# Mutating a minibinder against a two-component response regulator

The binder covers a mostly nonpolar patch on a two-component response regulator, formed by a helix near the target's N-terminus, neighboring loops and the start of a later helix. Acidic and other polar side chains border the patch.

Target sequence: MKLLLIEDDPEMTDALKVALSQHGIVLDAVGDLATAREAIIMADYDIVLIDRQLPDGDGSTFLADLRRAGSNTRSIIISALRSTDERISGLNDGADDYLPKPFEIPELVARMSAVLRRAPTTGPFVLSAGNVTYDRVSCDVHVNGIRLALTRRELLIIETLLRNRGRTVLRSSLEGQVYSFDDEIQSNSLESNMSRLRRKLGEAEADIVIKNIRGIGYYLHEQK

Starting binder sequence: GIEEQIEANKRRAAELRRQIAALEAYLAAQGGENMIPEGQHLFRIAFQLFRTKLDIKELREMQ

The binder's second helix supplies most of the interface. Its L42, F43, F47 and F50 cover a surface that includes target M12, A15, L16 and F103. Binder R17 forms a salt bridge with target E11, R44 with target E104, and K53 with target D9 and E11.

All structures and binding changes here are computational predictions, not experimental observations. Each design is built on and compared with the template, the best binder so far.

## 1. E58P

The binder bearing E58P is predicted to underperform the starting template by a wide margin. Binder E58 has no steady contact with the target, yet the proline variant cannot be placed on the target with confidence. Proline lacks the backbone amide hydrogen that a helix relies on, so it may disrupt the second helix. The template keeps E58.

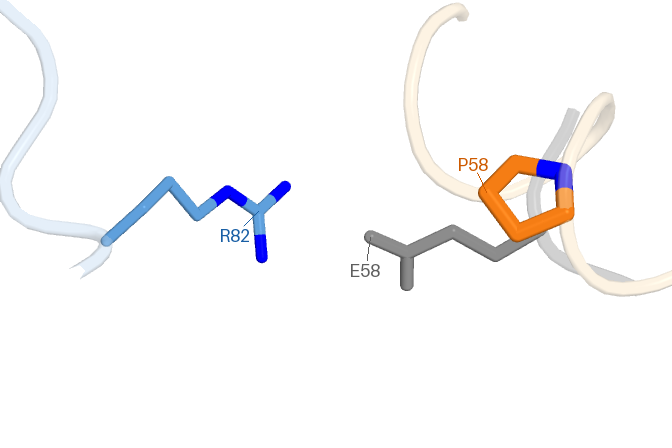
E58P overlaid on the earlier pose near target R82, with the old side chain in gray, the new one in orange and the target residue in blue. In every panel, a dashed line is a polar contact in that particular model; some don't hold up in repeat predictions, and the text doesn't count them.

## 2. R51W

R51W weakens predicted affinity for the target. Binder R51, on the second helix, makes no lasting target contact, and with tryptophan there the binding arrangement becomes uncertain. The bulky indole may be hard to accommodate, although no contact demonstrates this. The mutation is dropped.

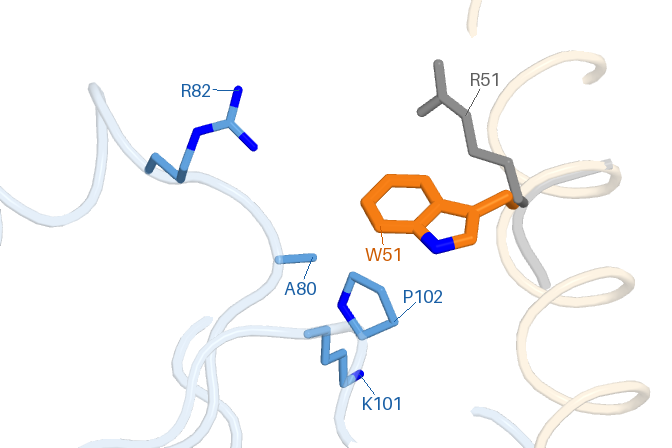
R51W with target A80, R82, K101 and P102.

## 3. Q40D

Q40D makes modelled binding much stronger. On the second helix, binder Q40 hydrogen-bonds to target E104 and rests against I105 and P106. The shorter aspartate bonds to target H23 instead and stays against I105, while binder F47 gains contact with target F103. A compact carboxylate is a plausible partner for histidine and may let the helix seat better. This design becomes the template.

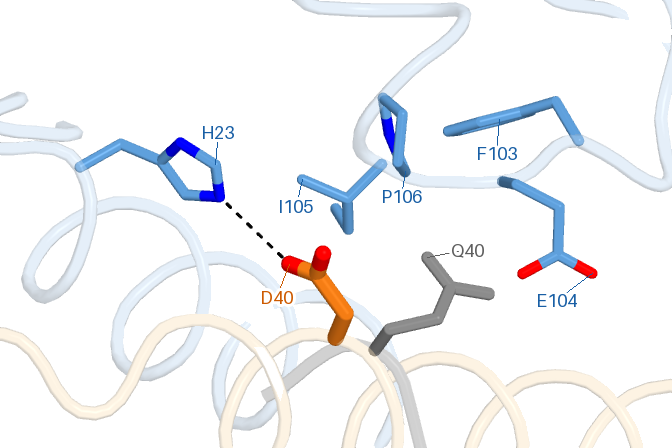
Q40D with target H23, F103, E104, I105 and P106.

## 4. R51F

Set against the template, the R51F variant is predicted to bind better. Where arginine has no steady partner, phenylalanine lies against target loop residues K101 and P102, and binder F50 also reaches K101. The proline ring and the lysine's hydrocarbon stem offer a surface that may suit a nonpolar group smaller than tryptophan, though design 2 also differs in lacking D40. R51F is carried forward.

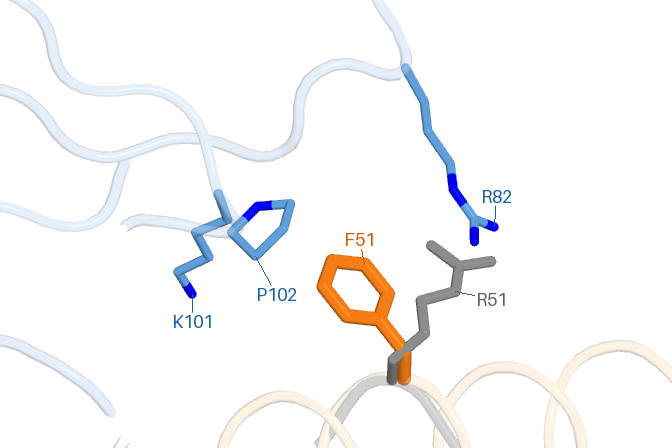
R51F with target R82, K101 and P102.

## 5. F50Y

If the binder acquires F50Y, the complex is expected to be about as stable as before. Either ring at this second-helix position sits against target M12 and K101. Tyrosine adds a hydrogen bond to K101, and binder F51 picks up target A80. The new bond may only repay the cost of taking polar groups out of water. The template is unchanged.

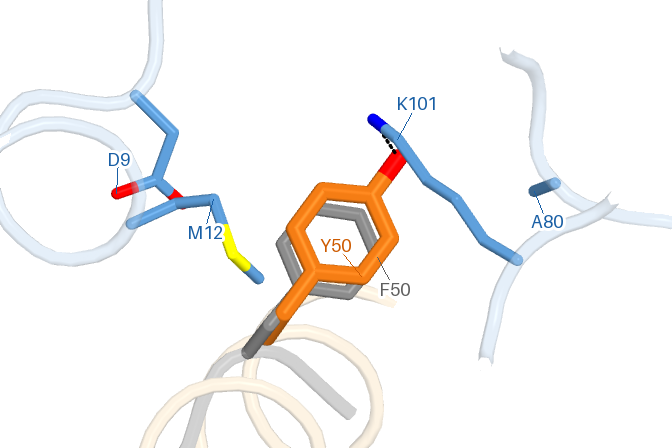
F50Y with target D9, M12, A80 and K101.

## 6. L27M and L49F

For this binder, L27M with L49F greatly hinders predicted binding. In the template, L27 on the first helix only grazes target V18 and Q22, while L49 on the second leans on target E11. The double mutant has no reliable placement. A rigid ring might crowd the salt bridges around E11, but the effects of the two mutations cannot be separated. Neither is kept.

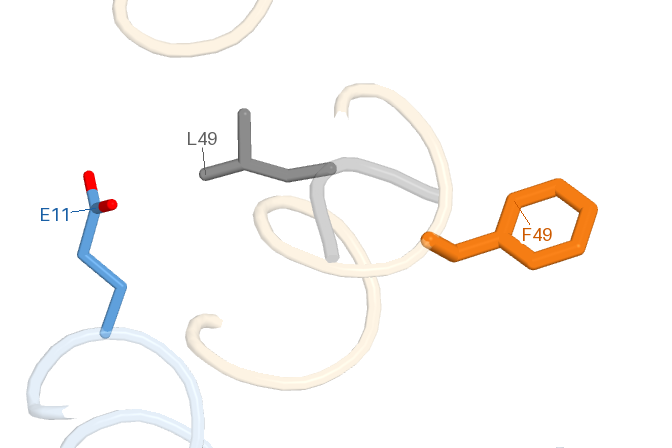
L49F overlaid on the earlier pose beside target E11.

## 7. F47M and F50Y

The binder bearing F47M and F50Y outperforms the template in the predictions. On the second helix, M47 touches the same target residues as phenylalanine: M12, K101, P102 and F103. Binder Y50 keeps target M12 and K101 and adds D9, while binder F43 loses M12.

Since F50Y alone is neutral on this template, the gain appears to need F47M, by itself or together with the tyrosine. Flexible methionine may follow the target loop more closely than a flat ring can. Both mutations enter the template.

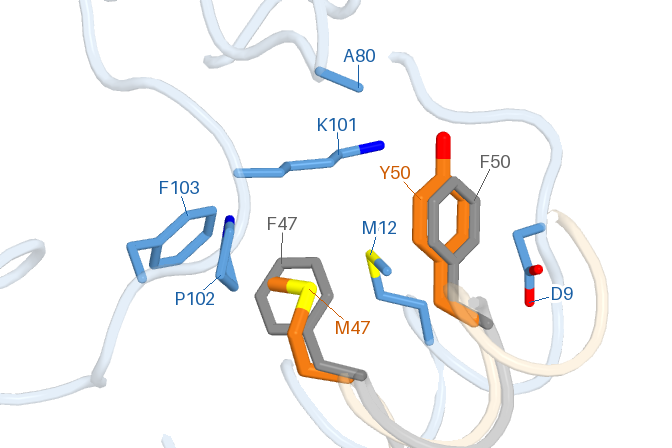
F47M and F50Y with target D9, M12, A80, K101, P102 and F103.

## 8. I36R

I36R leaves computed affinity for the target essentially as it is. Binder I36, early in the second helix, nestles against target Q22 and H23. Arginine preserves that packing and adds a hydrogen bond to the backbone of Q22, but restraining a long, well-hydrated side chain may cancel the benefit. I36 stays.

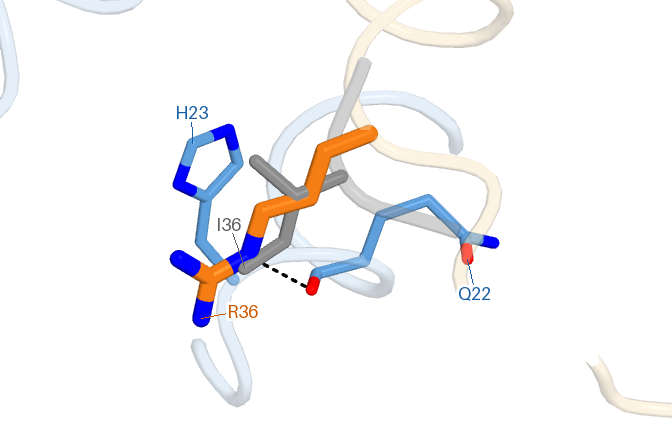
I36R with target Q22 and H23.

## 9. F51M

F51M makes no appreciable difference to predicted binding. Methionine covers target K101 and P102 just as phenylalanine does, which suggests that this site accepts a moderately sized nonpolar side chain whether or not it is aromatic. The template retains F51.

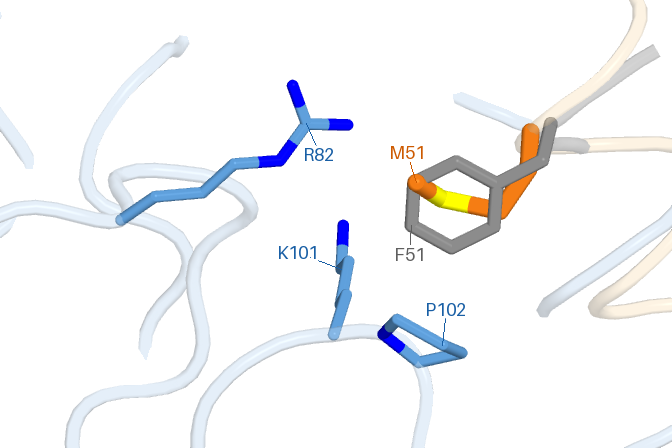
F51M with target R82, K101 and P102.

## 10. F43L

Compared with the template, the F43L variant is computed to bind worse. Binder F43 reaches from the second helix into the hydrophobic patch of target A15, L16, F103 and I105. Leucine touches the same residues, so the contacts alone do not explain the loss. Its shape may simply fit the space less well. F43 remains.

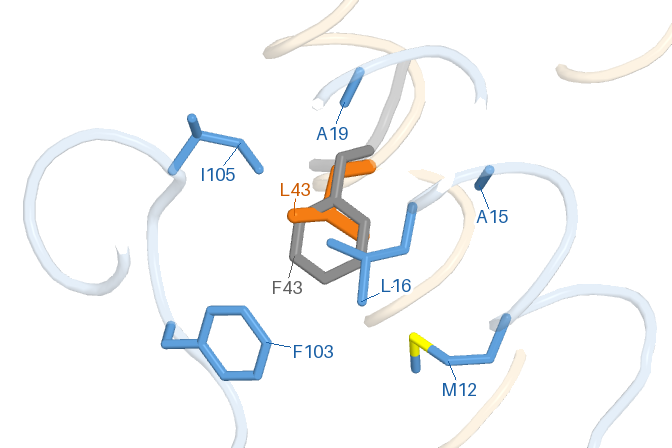
F43L with target M12, A15, L16, A19, F103 and I105.

## 11. N34Q and D40W

Should the binder acquire N34Q and D40W, the complex is predicted to be less stable. Binder N34, in the loop between the helices, only brushes target Q22, whereas glutamine hydrogen-bonds to that residue's backbone. W40 retains a hydrogen bond to target H23 and spreads over H23, I105 and P106, but binder I36 loses its contact with H23. The large ring may displace its neighbor, although this pair does not isolate either mutation. Both are discarded.

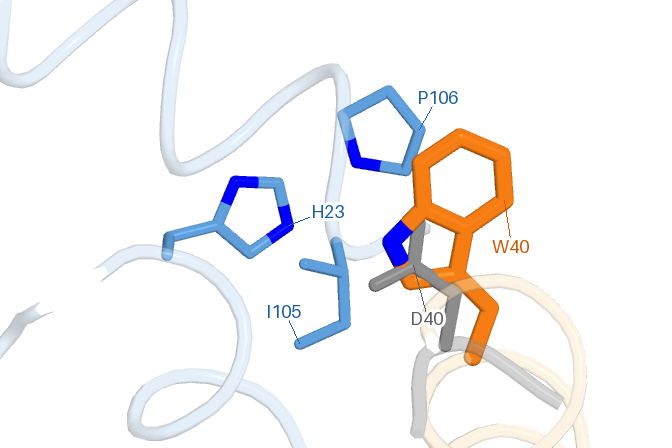
D40W with target H23, I105 and P106.

## 12. D40Y

In this binder, D40Y hinders modelled binding. Tyrosine keeps a hydrogen bond to target H23 and contact with I105, and it adds P106. As in the tryptophan design, binder I36 loses H23. A hydrogen bond to the histidine therefore seems insufficient, and aspartate's small size, its charge or both probably matter. D40 is retained.

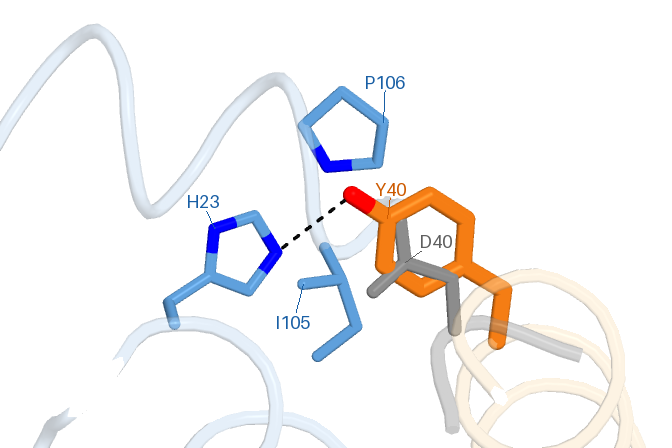
D40Y with target H23, I105 and P106.

## 13. I36L and K53Q

The binder carrying I36L and K53Q is predicted to fall far short of the template. L36 preserves the packing against target Q22 and H23, and binder F43 regains target M12. Farther along the second helix, however, the salt bridges from K53 to target D9 and E11 vanish, leaving glutamine in faint contact with D9. Losing a positive charge beside these acids is the likelier cause, though neither mutation is tested alone. The template stands.

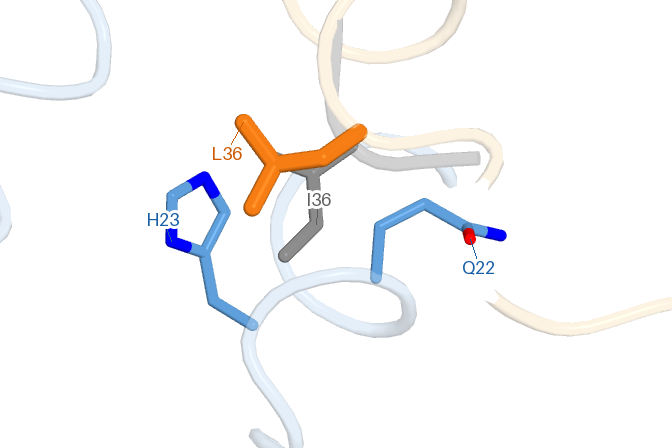
I36L with target Q22 and H23.

## 14. N34T

With N34T, expected affinity for the target stays about where it is. Asparagine and threonine both just skim target Q22 from the binder's loop, so exchanging these small polar side chains changes little at the interface. N34 is kept.

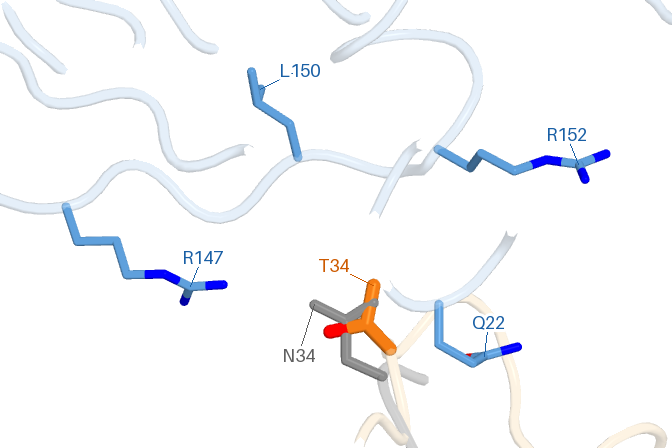
N34T with target Q22, R147, L150 and R152.

## 15. L49R

L49R makes predicted binding much weaker. Binder L49 lies against target E11, and although arginine could in principle pair with that acid, the variant yields no dependable binding arrangement. E11 already pairs with binder R17 and K53, so a longer, charged neighbor may disturb them. Leucine may also support the binder's own fold. The mutation is set aside.

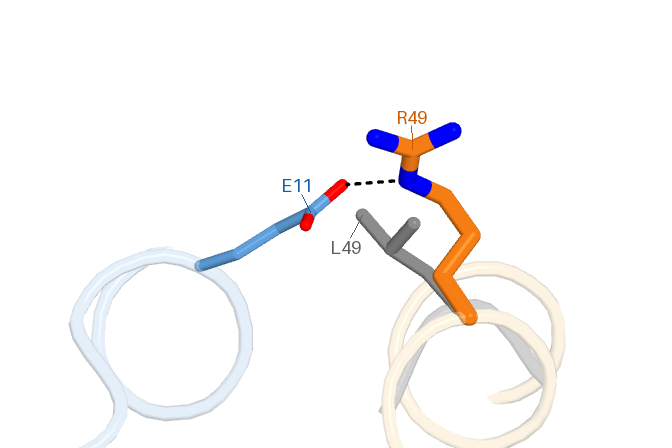
L49R overlaid on the earlier pose beside target E11.

## 16. F43I

Weighed against the template, the F43I variant has roughly equivalent predicted binding. Isoleucine keeps target A15, L16 and I105 and trades F103 for A19, while binder D40 gains target P106. Leucine is the same size yet fares worse than phenylalanine, so shape appears to matter more here than volume alone. The template keeps F43.

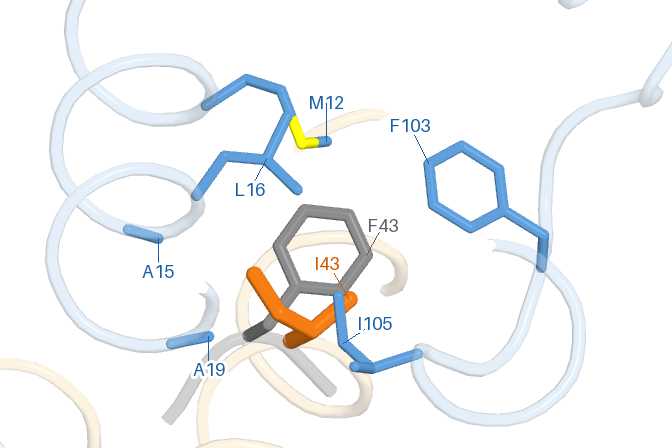
F43I with target M12, A15, L16, A19, F103 and I105.

## 17. E33Y and N34L

Assuming the binder acquires E33Y and N34L, the modelled complex is less stable. In the binder's loop, E33 lightly touches target Q22 and R152, and tyrosine keeps only the glancing contact with Q22. L34 engages Q22 more closely than asparagine does, through packing and a backbone hydrogen bond. Lost attraction to R152 or exposed nonpolar surface might outweigh this, but the contacts give no clear explanation. Neither mutation is adopted.

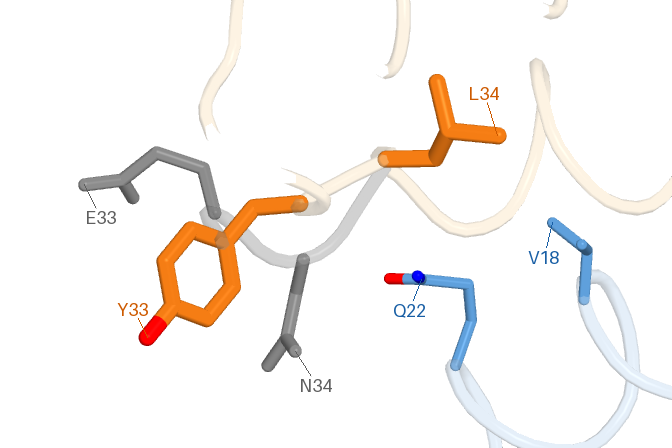
E33Y and N34L near target V18 and Q22, with the old binder overlaid on the new pose.

## The best design and what the target favors

Design 7 is the best of the series. It carries Q40D, F47M, F50Y and R51F, and it is predicted to bind far better than the starting binder, with a confidently modelled interface.

Final binder sequence: GIEEQIEANKRRAAELRRQIAALEAYLAAQGGENMIPEGDHLFRIAMQLYFTKLDIKELREMQ

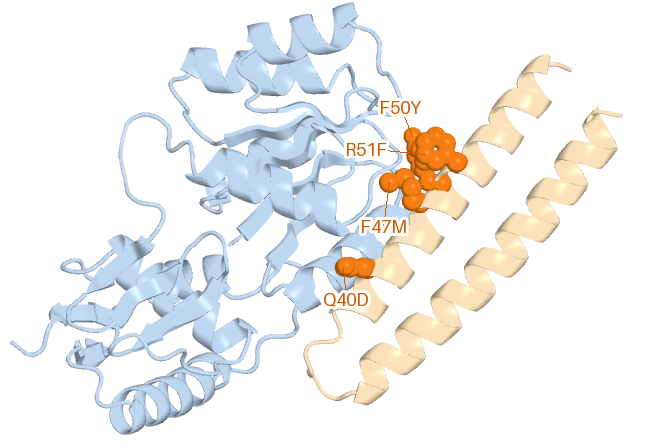
The whole final complex, with the target in pale blue, the binder in pale orange and the side chains that differ from the start as orange spheres.

The predictions favor a helix with a well-fitted nonpolar face. Binder L42 covers target A15 and V18, and position 43 takes phenylalanine or isoleucine against target A15, L16 and I105. Methionine at 47, alongside tyrosine at 50, suits target M12 and the loop around K101. Phenylalanine or methionine at 51 extends that face over target K101 and P102.

Around this core, they favor aspartate at binder position 40 facing target H23, with isoleucine or arginine at 36 against target Q22 and H23. Positive side chains meet the target's acids: binder K53 pairs with D9 and E11, R17 with E11 and R44 with E104, although R17 and R44 are never varied. Extra hydrogen bonds from positions 36 and 50 bring no predicted gain by themselves.

The predictions argue against proline in the binding helix, large aromatics at binder position 40, leucine at 43, arginine at 49 and tryptophan at 51. On the less direct evidence of paired mutations, they also favor keeping the charge of K53, leucine rather than phenylalanine at 49, and polar residues at 33 and 34.